Side-chain replacements in an antibody Fv designed against Cas2

The target was the bacterial CRISPR-associated endoribonuclease Cas2.

Target sequence: MPMTVVVTRDVADRYRGFLASVMPEVAPGVYVSPEVSRAVRERIWTVLSDWWATMPGGSVVMSWRDGTSAGGLGLAMLGTPPVELADLDGVLVVRRKASTPPVL

Starting Fv, numbered sequentially along each chain: VH: EVQLVESGGGLVQPGGSLRLSCAASGFTFSRFQIHWVRQAPGKGLEWVAYIDPDEGDTYYADSVKGRFTISADTSKNTAYLQMNSLRAEDTAVYYCARSYNFGGSSGGGRAGLDYWGQGTLVTVSS VL: DIQMTQSPSSLSASVGDRVTITCRASQSVEDFLAWYQQKPGKAPKLLIYSAKLLESGVPSRFSGSRSGTDFTLTISSLQPEDFATYYCQQFLSNYWTFGQGTKVEIK

Computed backbone of the complex, before any changes:
């Protein structure tokens, strides 16, 4: 089963407490597990998103292997600007809004 | 209409094998987890296993791990429970049941085992 | 493993009584808890999902609540057809667990 990674920064304590109960905390605010299924991943994200609606602050990024996404990378984010993953001649790159779009 | 129909139960000796089937209809099979839940006579419910037919992931209770194998054939909308090395304590009614396989706001209203079959009896006795 | 401890194991009550059944999780499961009703000789039936939400077709006398890791199923006015065994069940993790059950008997 592929790895799931969650990285938190400056979030309320309940975020870290909950994530630690469902994923090993391998460094402060960093959670990694090879045993998070799609259903469990979505339940975790539902909890974090629901809390975010009333307790925003800091950031949360969740990453997983996603065979249905371009480049195989699944991402979910709270508190960070949106990014796009793009395939540029076989290389997966991160593209941020704020610059002239590339000609593809 | 949603239907789940179990079959394959019966009498078997200890150490024997049985294969249970759960035939599903009336819903998009790949969008639901298929679970097996058993109930020994006069006892409570015990979760046994589930499969995600879309991703193929399988999960087992410790009491059956290594002896039971859950599988699915999406072309037939059917899940299976292969039970090997059967023991007397495996005697139970075996139910199949479904749970919606997507969390979050798009799937949050249908969590839990919302449809159950009628069960099939497995008796393990010499 | 997340253990679900259900109480009481049985109770007797009269038609019209308010009945309360409790369930405690050994760790946080948030709202990922369901309640089931099982009548003798029948498959279980989902009553409550996501701790508090009524499944379609379930009478409004049933309700669920959560306080931390403590969950409660309430029947506001017990009816004769509510004679059954009730189970709580967590579905946060991949390894689903049921409570031991509460048998409700009508006097």
């Amino acid at each position: 089963m592929p790895m799931t990674v969650v990285v938190t920064r400056d979030v309320a304590d309940r975020y870290r407490g909950f994530l630690a109960s469902v994923m090993p905390e391998v460094a402060p605010g960093v959670y990694v597990s090879p045993e998070v299924s799609r259903a469990v991943r979505e339940r975790i994200w539902t909890v974090l998103s629901d809390w975010w609606a009333t307790m925003p602050g800091g950031s949360v990024v969740m990453s997983w292997r996603d065979g249905t996404s371009a480049g195989g990378l699944g991402l979910a984010m709270l508190g960070t600007p949106p990014v796009e993953l793009a395939d540029l001649d076989g290389v997966l790159v991160v593209r941020r809004k704020a610059s002239t779009p590339p000609v593809l | 209409e949603v239907q789940l129909v179990e079959s394959g139960g019966g009498l078997v000796q200890p150490g024997g094998s049985l294969r249970l089937s759960c035939a599903a209809s009336g819903f998009t099979f790949s969008r639901f987890q298929i679970h097996w839940v058993r109930q020994a006579p006069g006892k409570g419910l015990e979760w046994v296993a589930y499969i995600d037919p879309d991703e193929g992931d399988t999960y087992y209770a410790d009491s059956v791990k290594g002896r039971f194998t859950i599988s699915a054939d999406t072309s037939k909308n059917t899940a299976y429970l292969q039970m090997n090395s059967l023991r007397a304590e495996d005697t139970a009614v075996y139910y199949c049941a479904r749970s919606y396989n997507f969390g979050g706001s798009s799937g949050g209203g249908r969590a839990g085992l919302d449809y159950w079959g009628q069960g099939t009896l497995v008796t393990v006795s010499s | 493993d997340i253990q679900m401890t259900q109480s009481p194991s049985s109770l007797s009550a009269s038609v019209g009584d308010r009945v309360t059944i409790t369930c405690r999780a050994s760790q946080s499961v948030e709202d990922f808890l369901a309640w089931y009703q099982q009548k003798p000789g029948k498959a279980p039936k989902l009553l409550i999902y996501s701790a508090k939400l009524l499944e379609s077709g379930v009478p409004s006398r049933f309700s669920g609540s959560r306080s931390g890791t403590d969950f409660t199923l309430t029947i506001s006015s017990l009816q004769p057809e509510d004679f059954a065994t009730y189970y709580c069940q967590q579905f946060l993790s991949n390894y689903w667990t049921f409570g031991q059950g509460t048998k409700v008997e009508i006097k």

All structures and effects on binding described here came from computation, and none was measured.

Step 1. VH F102Y, VL N94W and VL W96D together were computed to be strongly unfavorable. In CDR-L3, VL N94 had hydrogen-bonded to target S37 and the target E35 backbone, and VL W96 had grazed target R43. In CDR-H3, VH F102 had rested against target R38. The variant could not be placed reliably, so its contacts were unknown and the starting Fv remained the working design.

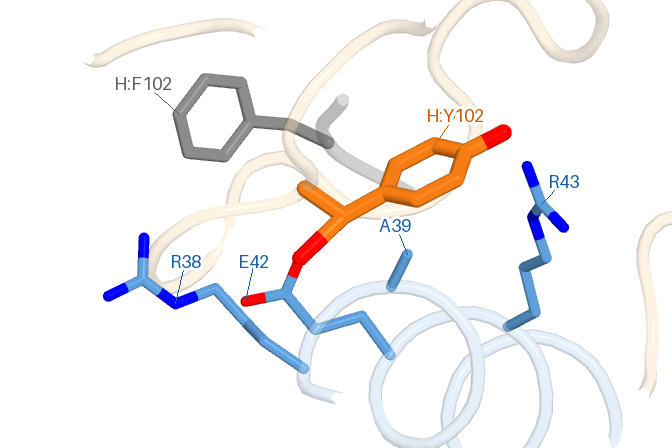
VH F102Y near target R38 and E42, with the old side chain gray, the new one orange and target residues blue. Each close-up shows one of several predicted models, with close polar atoms joined by dashes; the description keeps to bonds found in a majority of the models.

Step 2. VH D52Y with VL F91Y greatly underperformed the working design in silico. VH D52, in CDR-H2, had lightly touched target R38, while VL F91 had packed against target R43 and hydrogen-bonded to it through the backbone. No dependable complex emerged. Losing an acid beside an arginine may have hurt, but the two replacements were not separated.

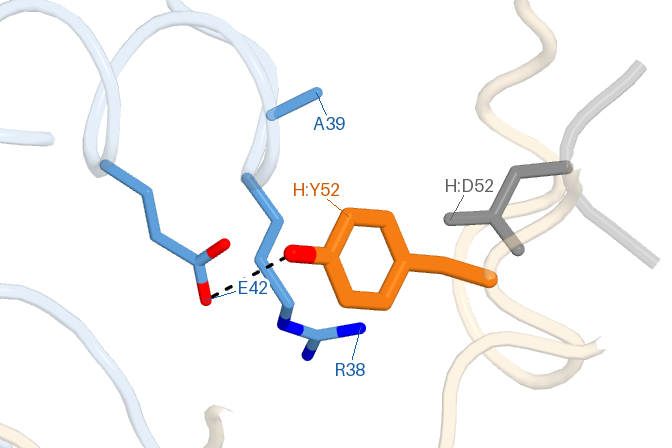
VH D52Y beside target R38, A39 and E42.

Step 3. VH Y59F plus VL L92P was predicted to be very harmful. VH Y59 had lain against target M1 and S37, and VL L92 had combined packing against target F18 with a backbone hydrogen bond to target R43. Proline restricts the backbone and could have distorted CDR-L3, though the model was too uncertain to show it.

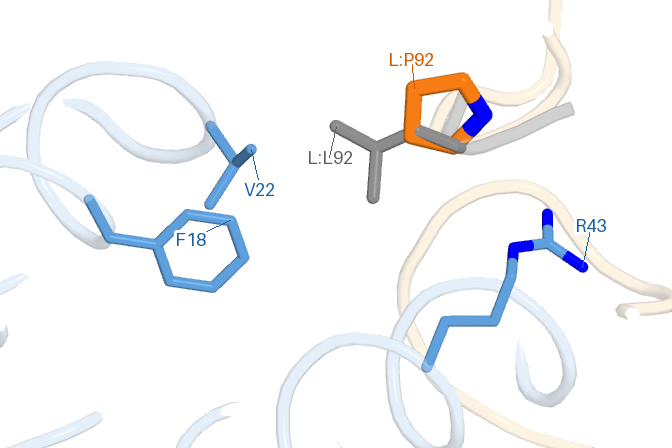
VL L92P overlaid on the earlier pose, with target F18, V22 and R43.

Step 4. The pair VH E55Y and VH G103H was computed to be highly unfavorable. VH E55 had packed against target R38 and formed a salt bridge with it, and the VH G103 backbone had hydrogen-bonded to target E42. Lost charge and a crowded CDR-H3 were both possible causes, with no trustworthy pose to distinguish them.

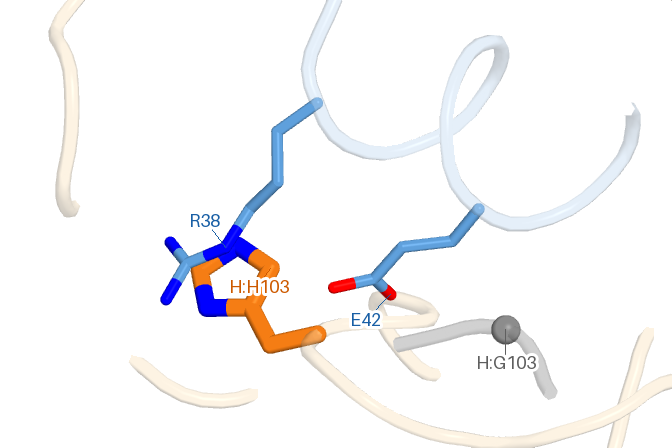
VH G103H overlaid on the earlier pose, with target R38 and E42.

Step 5. With VH Y50H, VL F91L and VL N94Q, the Fv underperformed badly in silico. VH Y50 had only brushed target S37, whereas the VL positions had held target R43, E35 and S37. Glutamine keeps asparagine's amide but carries it farther out, which might have spoiled the hydrogen bonds. The new contacts could not be established.

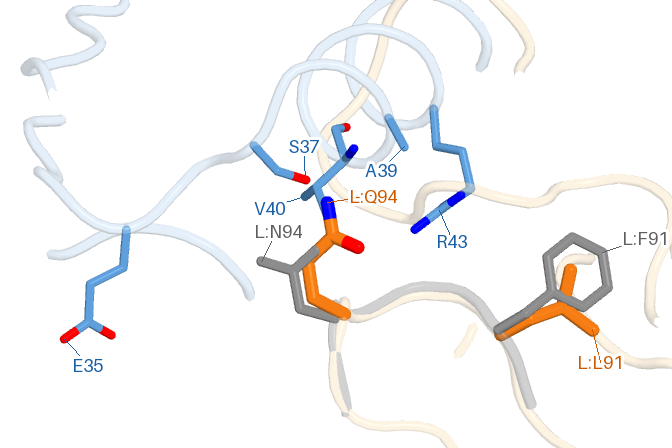
VL N94Q and VL F91L on the earlier pose, near target E35, S37 and R43.

Step 6. VH D57G and VL N94K were predicted to be severely harmful in combination. VH D57, in CDR-H2, had made no lasting target contact, so suspicion fell more on the long, positive lysine replacing the amide that bonded to target E35 and S37. Without a credible pose, this remained an inference.

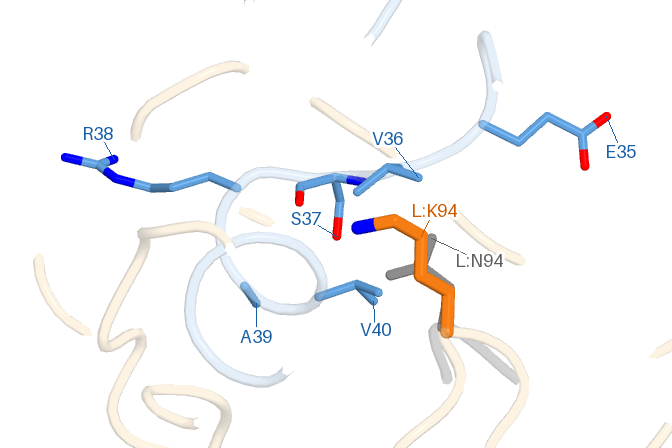
VL N94K on the earlier pose, near target E35, S37 and R38.

Step 7. VH F102G with VL N94D outperformed the working design in silico, and both were carried forward. VL D94 kept the hydrogen bond to target S37 but lost the one to target E35. VH G102 gave up packing against target R38 and merely grazed target E42, and VH Y59 stopped packing against target S37. These losses did not explain the gain, although a small acid near target R43 may have offered electrostatic attraction.

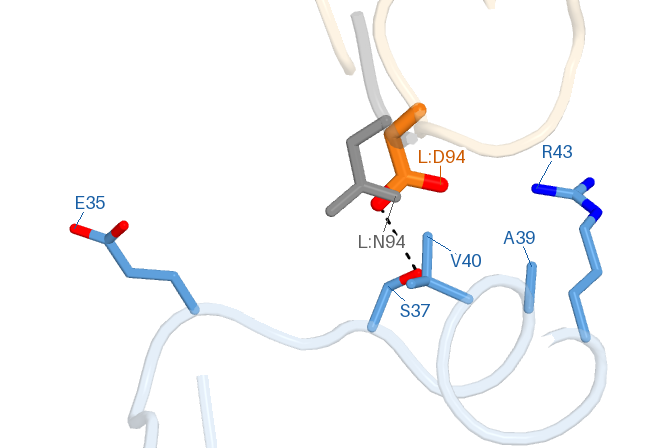
VL N94D among target E35, S37 and R43.

Step 8. Combining VL F91L with VL D94W was computed to be strongly unfavorable. These CDR-L3 positions had hydrogen-bonded to target R43 and S37, respectively, and the variant had no reliable placement. Tryptophan was perhaps too bulky for a site that had accommodated short polar residues.

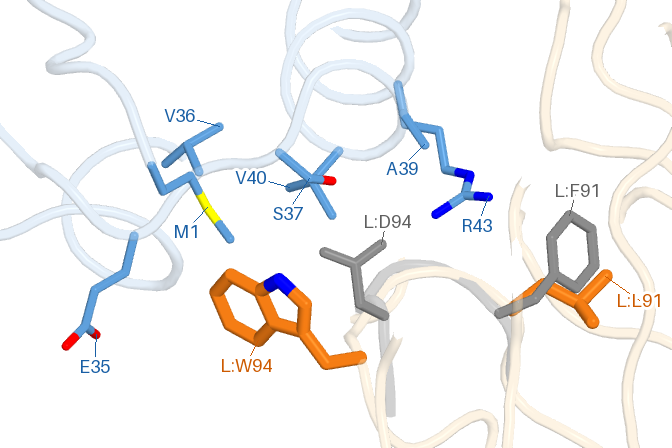
VL D94W and VL F91L on the earlier pose, with target S37, V40 and R43.

Step 9. VH Y50R, VH G103Q and VL D94G underperformed by a wide margin in silico. The VH residues had made only marginal contact with target A39 and E42, but glycine removed the VL carboxylate beside target S37. That loss was a plausible contributor, which the uncertain model could not confirm.

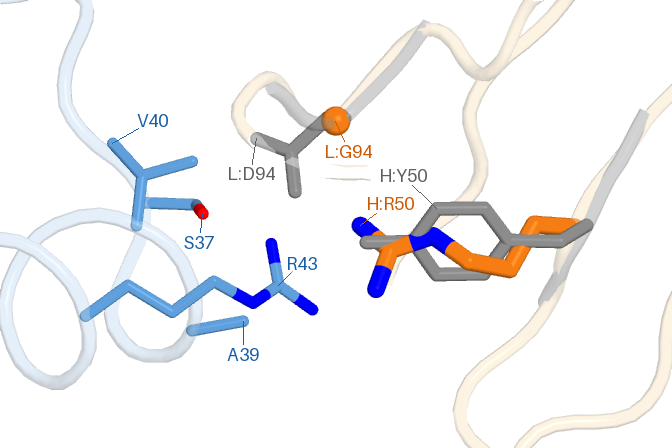
VL D94G and VH Y50R on the earlier pose, with target S37, A39 and R43.

Step 10. The set VH G102A, VL F32Y and VL L92A was predicted to be very harmful. VL F32, in CDR-L1, had packed against target R43 and V47, the VL L92 backbone had bonded to target R43, and VH G102 had skimmed target E42. No convincing complex resulted. Adding a hydroxyl and trimming a leucine may have made VL a poorer match for this partly nonpolar helical surface.

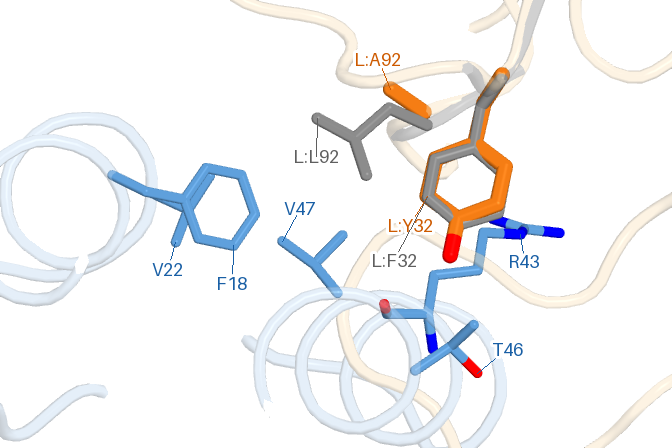
VL F32Y and VL L92A on the earlier pose, with target F18, R43 and V47.

Step 11. VH S105H with VL D94R was computed to be highly unfavorable. VH S105 had lacked a stable target contact, while VL D94 had hydrogen-bonded to target S37. Reversing the charge near target R43 could have caused repulsion, though the variant's position was unresolved.

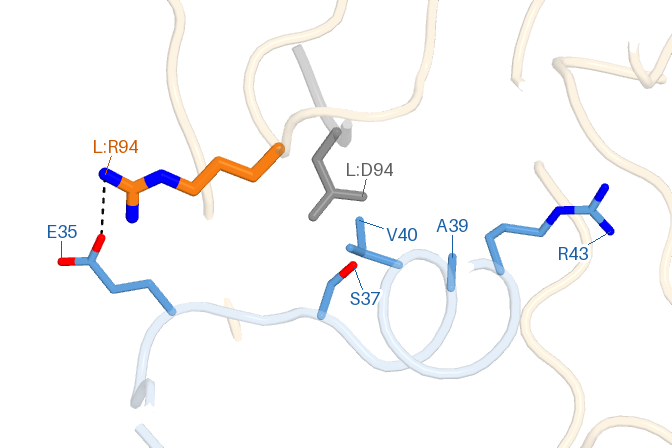
VL D94R near target S37, V40 and R43.

Step 12. VH S105G plus VL S93A underperformed in silico. VH position 105 still had no consistent target contact, and VL A93 touched target V40 and R43 as lightly as the serine had. The contacts left the decline unexplained.

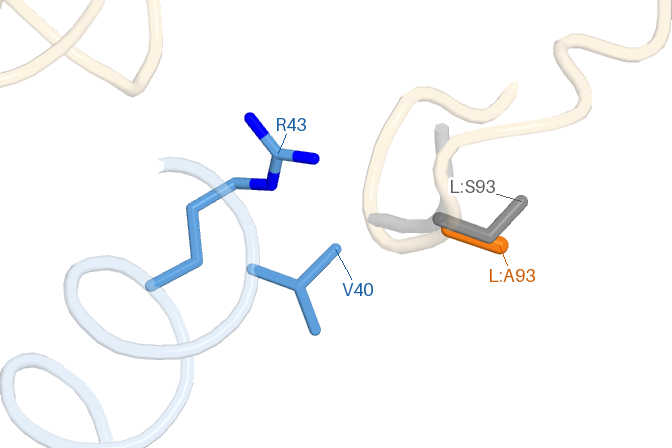
VL S93A beside target V40 and R43.

Step 13. VH G107R and VL S93L were predicted to be very helpful, and both entered the working design. Where the serine had grazed target V40 and R43, VL L93 packed against target V22 and made a backbone hydrogen bond to target R43. Neighboring VL D94 also gained packing against target V40. Leucine's reach to a nonpolar helical residue seemed the likelier cause, since VH position 107 had no steady contact before or after, but neither replacement was tested alone.

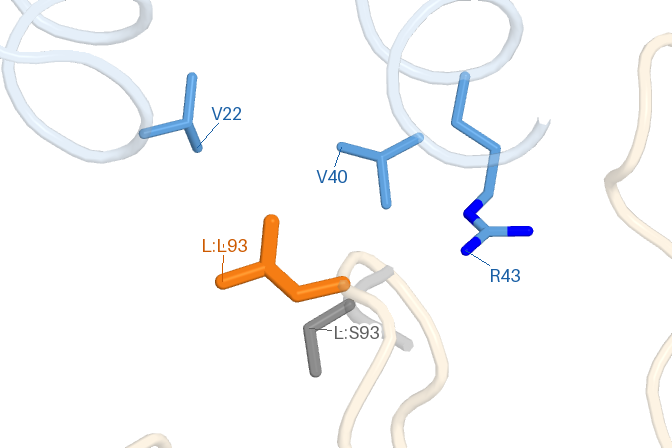
VL S93L with target V22, V40 and R43.

Step 14. VL F32M with VL L92F was computed to be unfavorable. VL M32 kept contact with target R43 but packed against target T46 instead of V47. VL F92 retained the leucine's contacts and reached target V22, which VL L93 lost, suggesting competition for one surface. VL E30 lost target W51, VL Q27 lost its bond to the target S21 backbone, and VL D31 came near the like-charged target D50. New packing by VH R110 and VL F91 apparently did not compensate.

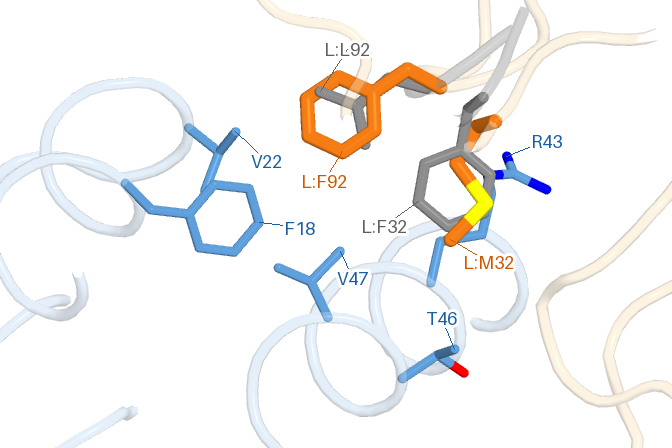
VL L92F and VL F32M with target F18, V22, R43, T46 and V47.

Step 15. Together, VH E55L, VH S105R and VL F91Y outperformed the working design in silico, and all were kept. VH L55 still lay against target R38, now without a salt bridge. VL Y91 preserved the backbone bond to target R43, VH R105 found no steady partner, and VL Q27 lost its bond to target S21. The contacts offered no clear reason for the gain. VL F91Y had also appeared in step 2, suggesting that VH D52Y or the earlier background had been the problem there.

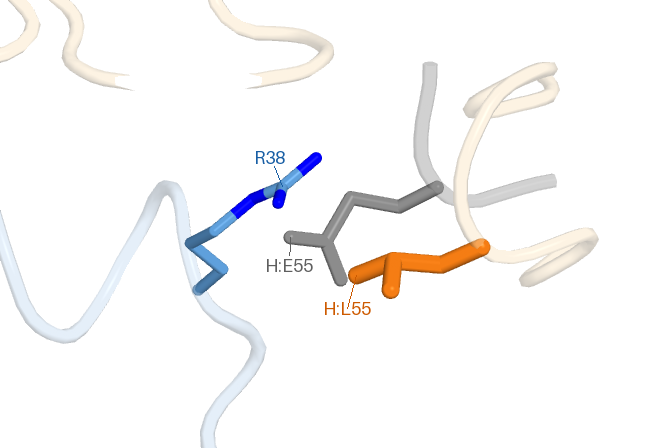
VH E55L beside target R38.

Step 16. The CDR-H3 replacements VH S99E and VH R110F were predicted to be harmful. VH F110 traded a salt bridge with target D50 for packing against target E42 and R43, and the previously unengaged VH position 99 formed a salt bridge with target R43. VH R107 took over target D50, and VH Y50 and VL Q27 gained hydrogen bonds. However, target T46 lost its contacts with VH G108 and VL F32, and target R43 lost its backbone bond from VL L93. Those losses may have outweighed the additions.

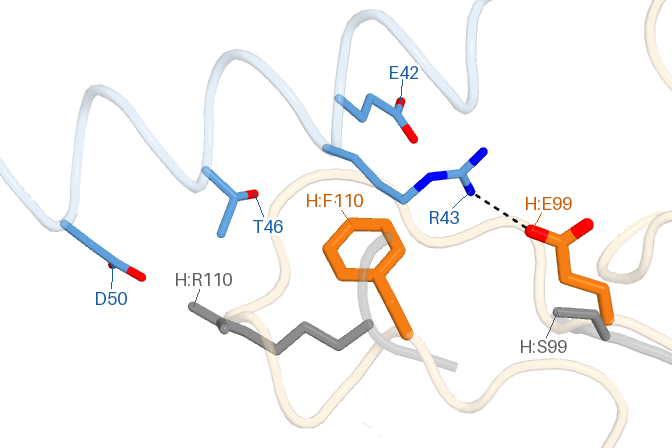
VH R110F and VH S99E with target E42, R43, T46 and D50.

Step 17. VH Q33N with VH R110F greatly underperformed in silico. VH position 33, in CDR-H1, only brushed target A39 with either residue. VH F110 again exchanged target D50 for target E42 and R43, the same contacts with target T46 disappeared, and VL L92 stopped packing against target F18. The repetition suggested that VH R110 helped hold CDR-H3 in place.

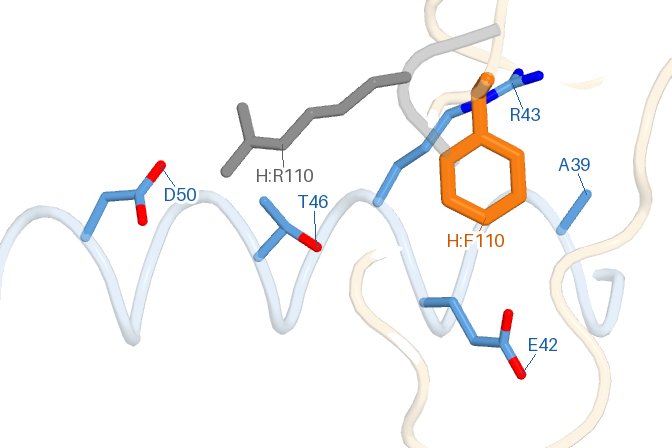
VH R110F near target E42, R43, T46 and D50.

The best design was that of step 15, which far outperformed the starting Fv in silico and had a confidently modelled interface. It carried VH E55L, F102G, S105R and G107R, with VL F91Y, S93L and N94D.

Final sequence: VH: EVQLVESGGGLVQPGGSLRLSCAASGFTFSRFQIHWVRQAPGKGLEWVAYIDPDLGDTYYADSVKGRFTISADTSKNTAYLQMNSLRAEDTAVYYCARSYNGGGRSRGGRAGLDYWGQGTLVTVSS VL: DIQMTQSPSSLSASVGDRVTITCRASQSVEDFLAWYQQKPGKAPKLLIYSAKLLESGVPSRFSGSRSGTDFTLTISSLQPEDFATYYCQQYLLDYWTFGQGTKVEIK

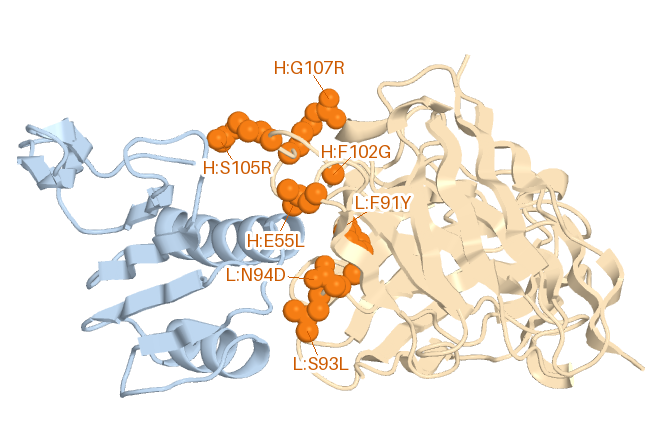
The final complex, with Cas2 pale blue, the Fv pale orange and side chains that differ from the start as orange spheres.

The predictions favored a binder that surrounded target R43, with backbone hydrogen bonds from VL Y91, L92 and L93 and a salt bridge from VL D94. That short acid also hydrogen-bonded to target S37 and packed against target V40. Leucines at VL 92 and 93 suited the nonpolar target F18 and V22. Alongside them, aromatic VL F32 covered target R43, T46 and V47, and VL E30 lay against target F18, V47 and W51.

In VH, the favored arrangement met target R38 with the acids VH D52 and D54 and the nonpolar VH L55. CDR-H3 followed the target helix, with VH S106 hydrogen-bonded to target E42, the VH G108 backbone to target T46, and positive VH R110 paired with target D50.

The predictions disfavored variants with longer side chains or glycine at VL 94, leucine at VL 91, proline, alanine or phenylalanine at VL 92, or replacements of VL F32, VH G103 or VH R110. Because every step changed more than one residue, these warnings rest on recurring patterns and do not establish any single replacement's effect.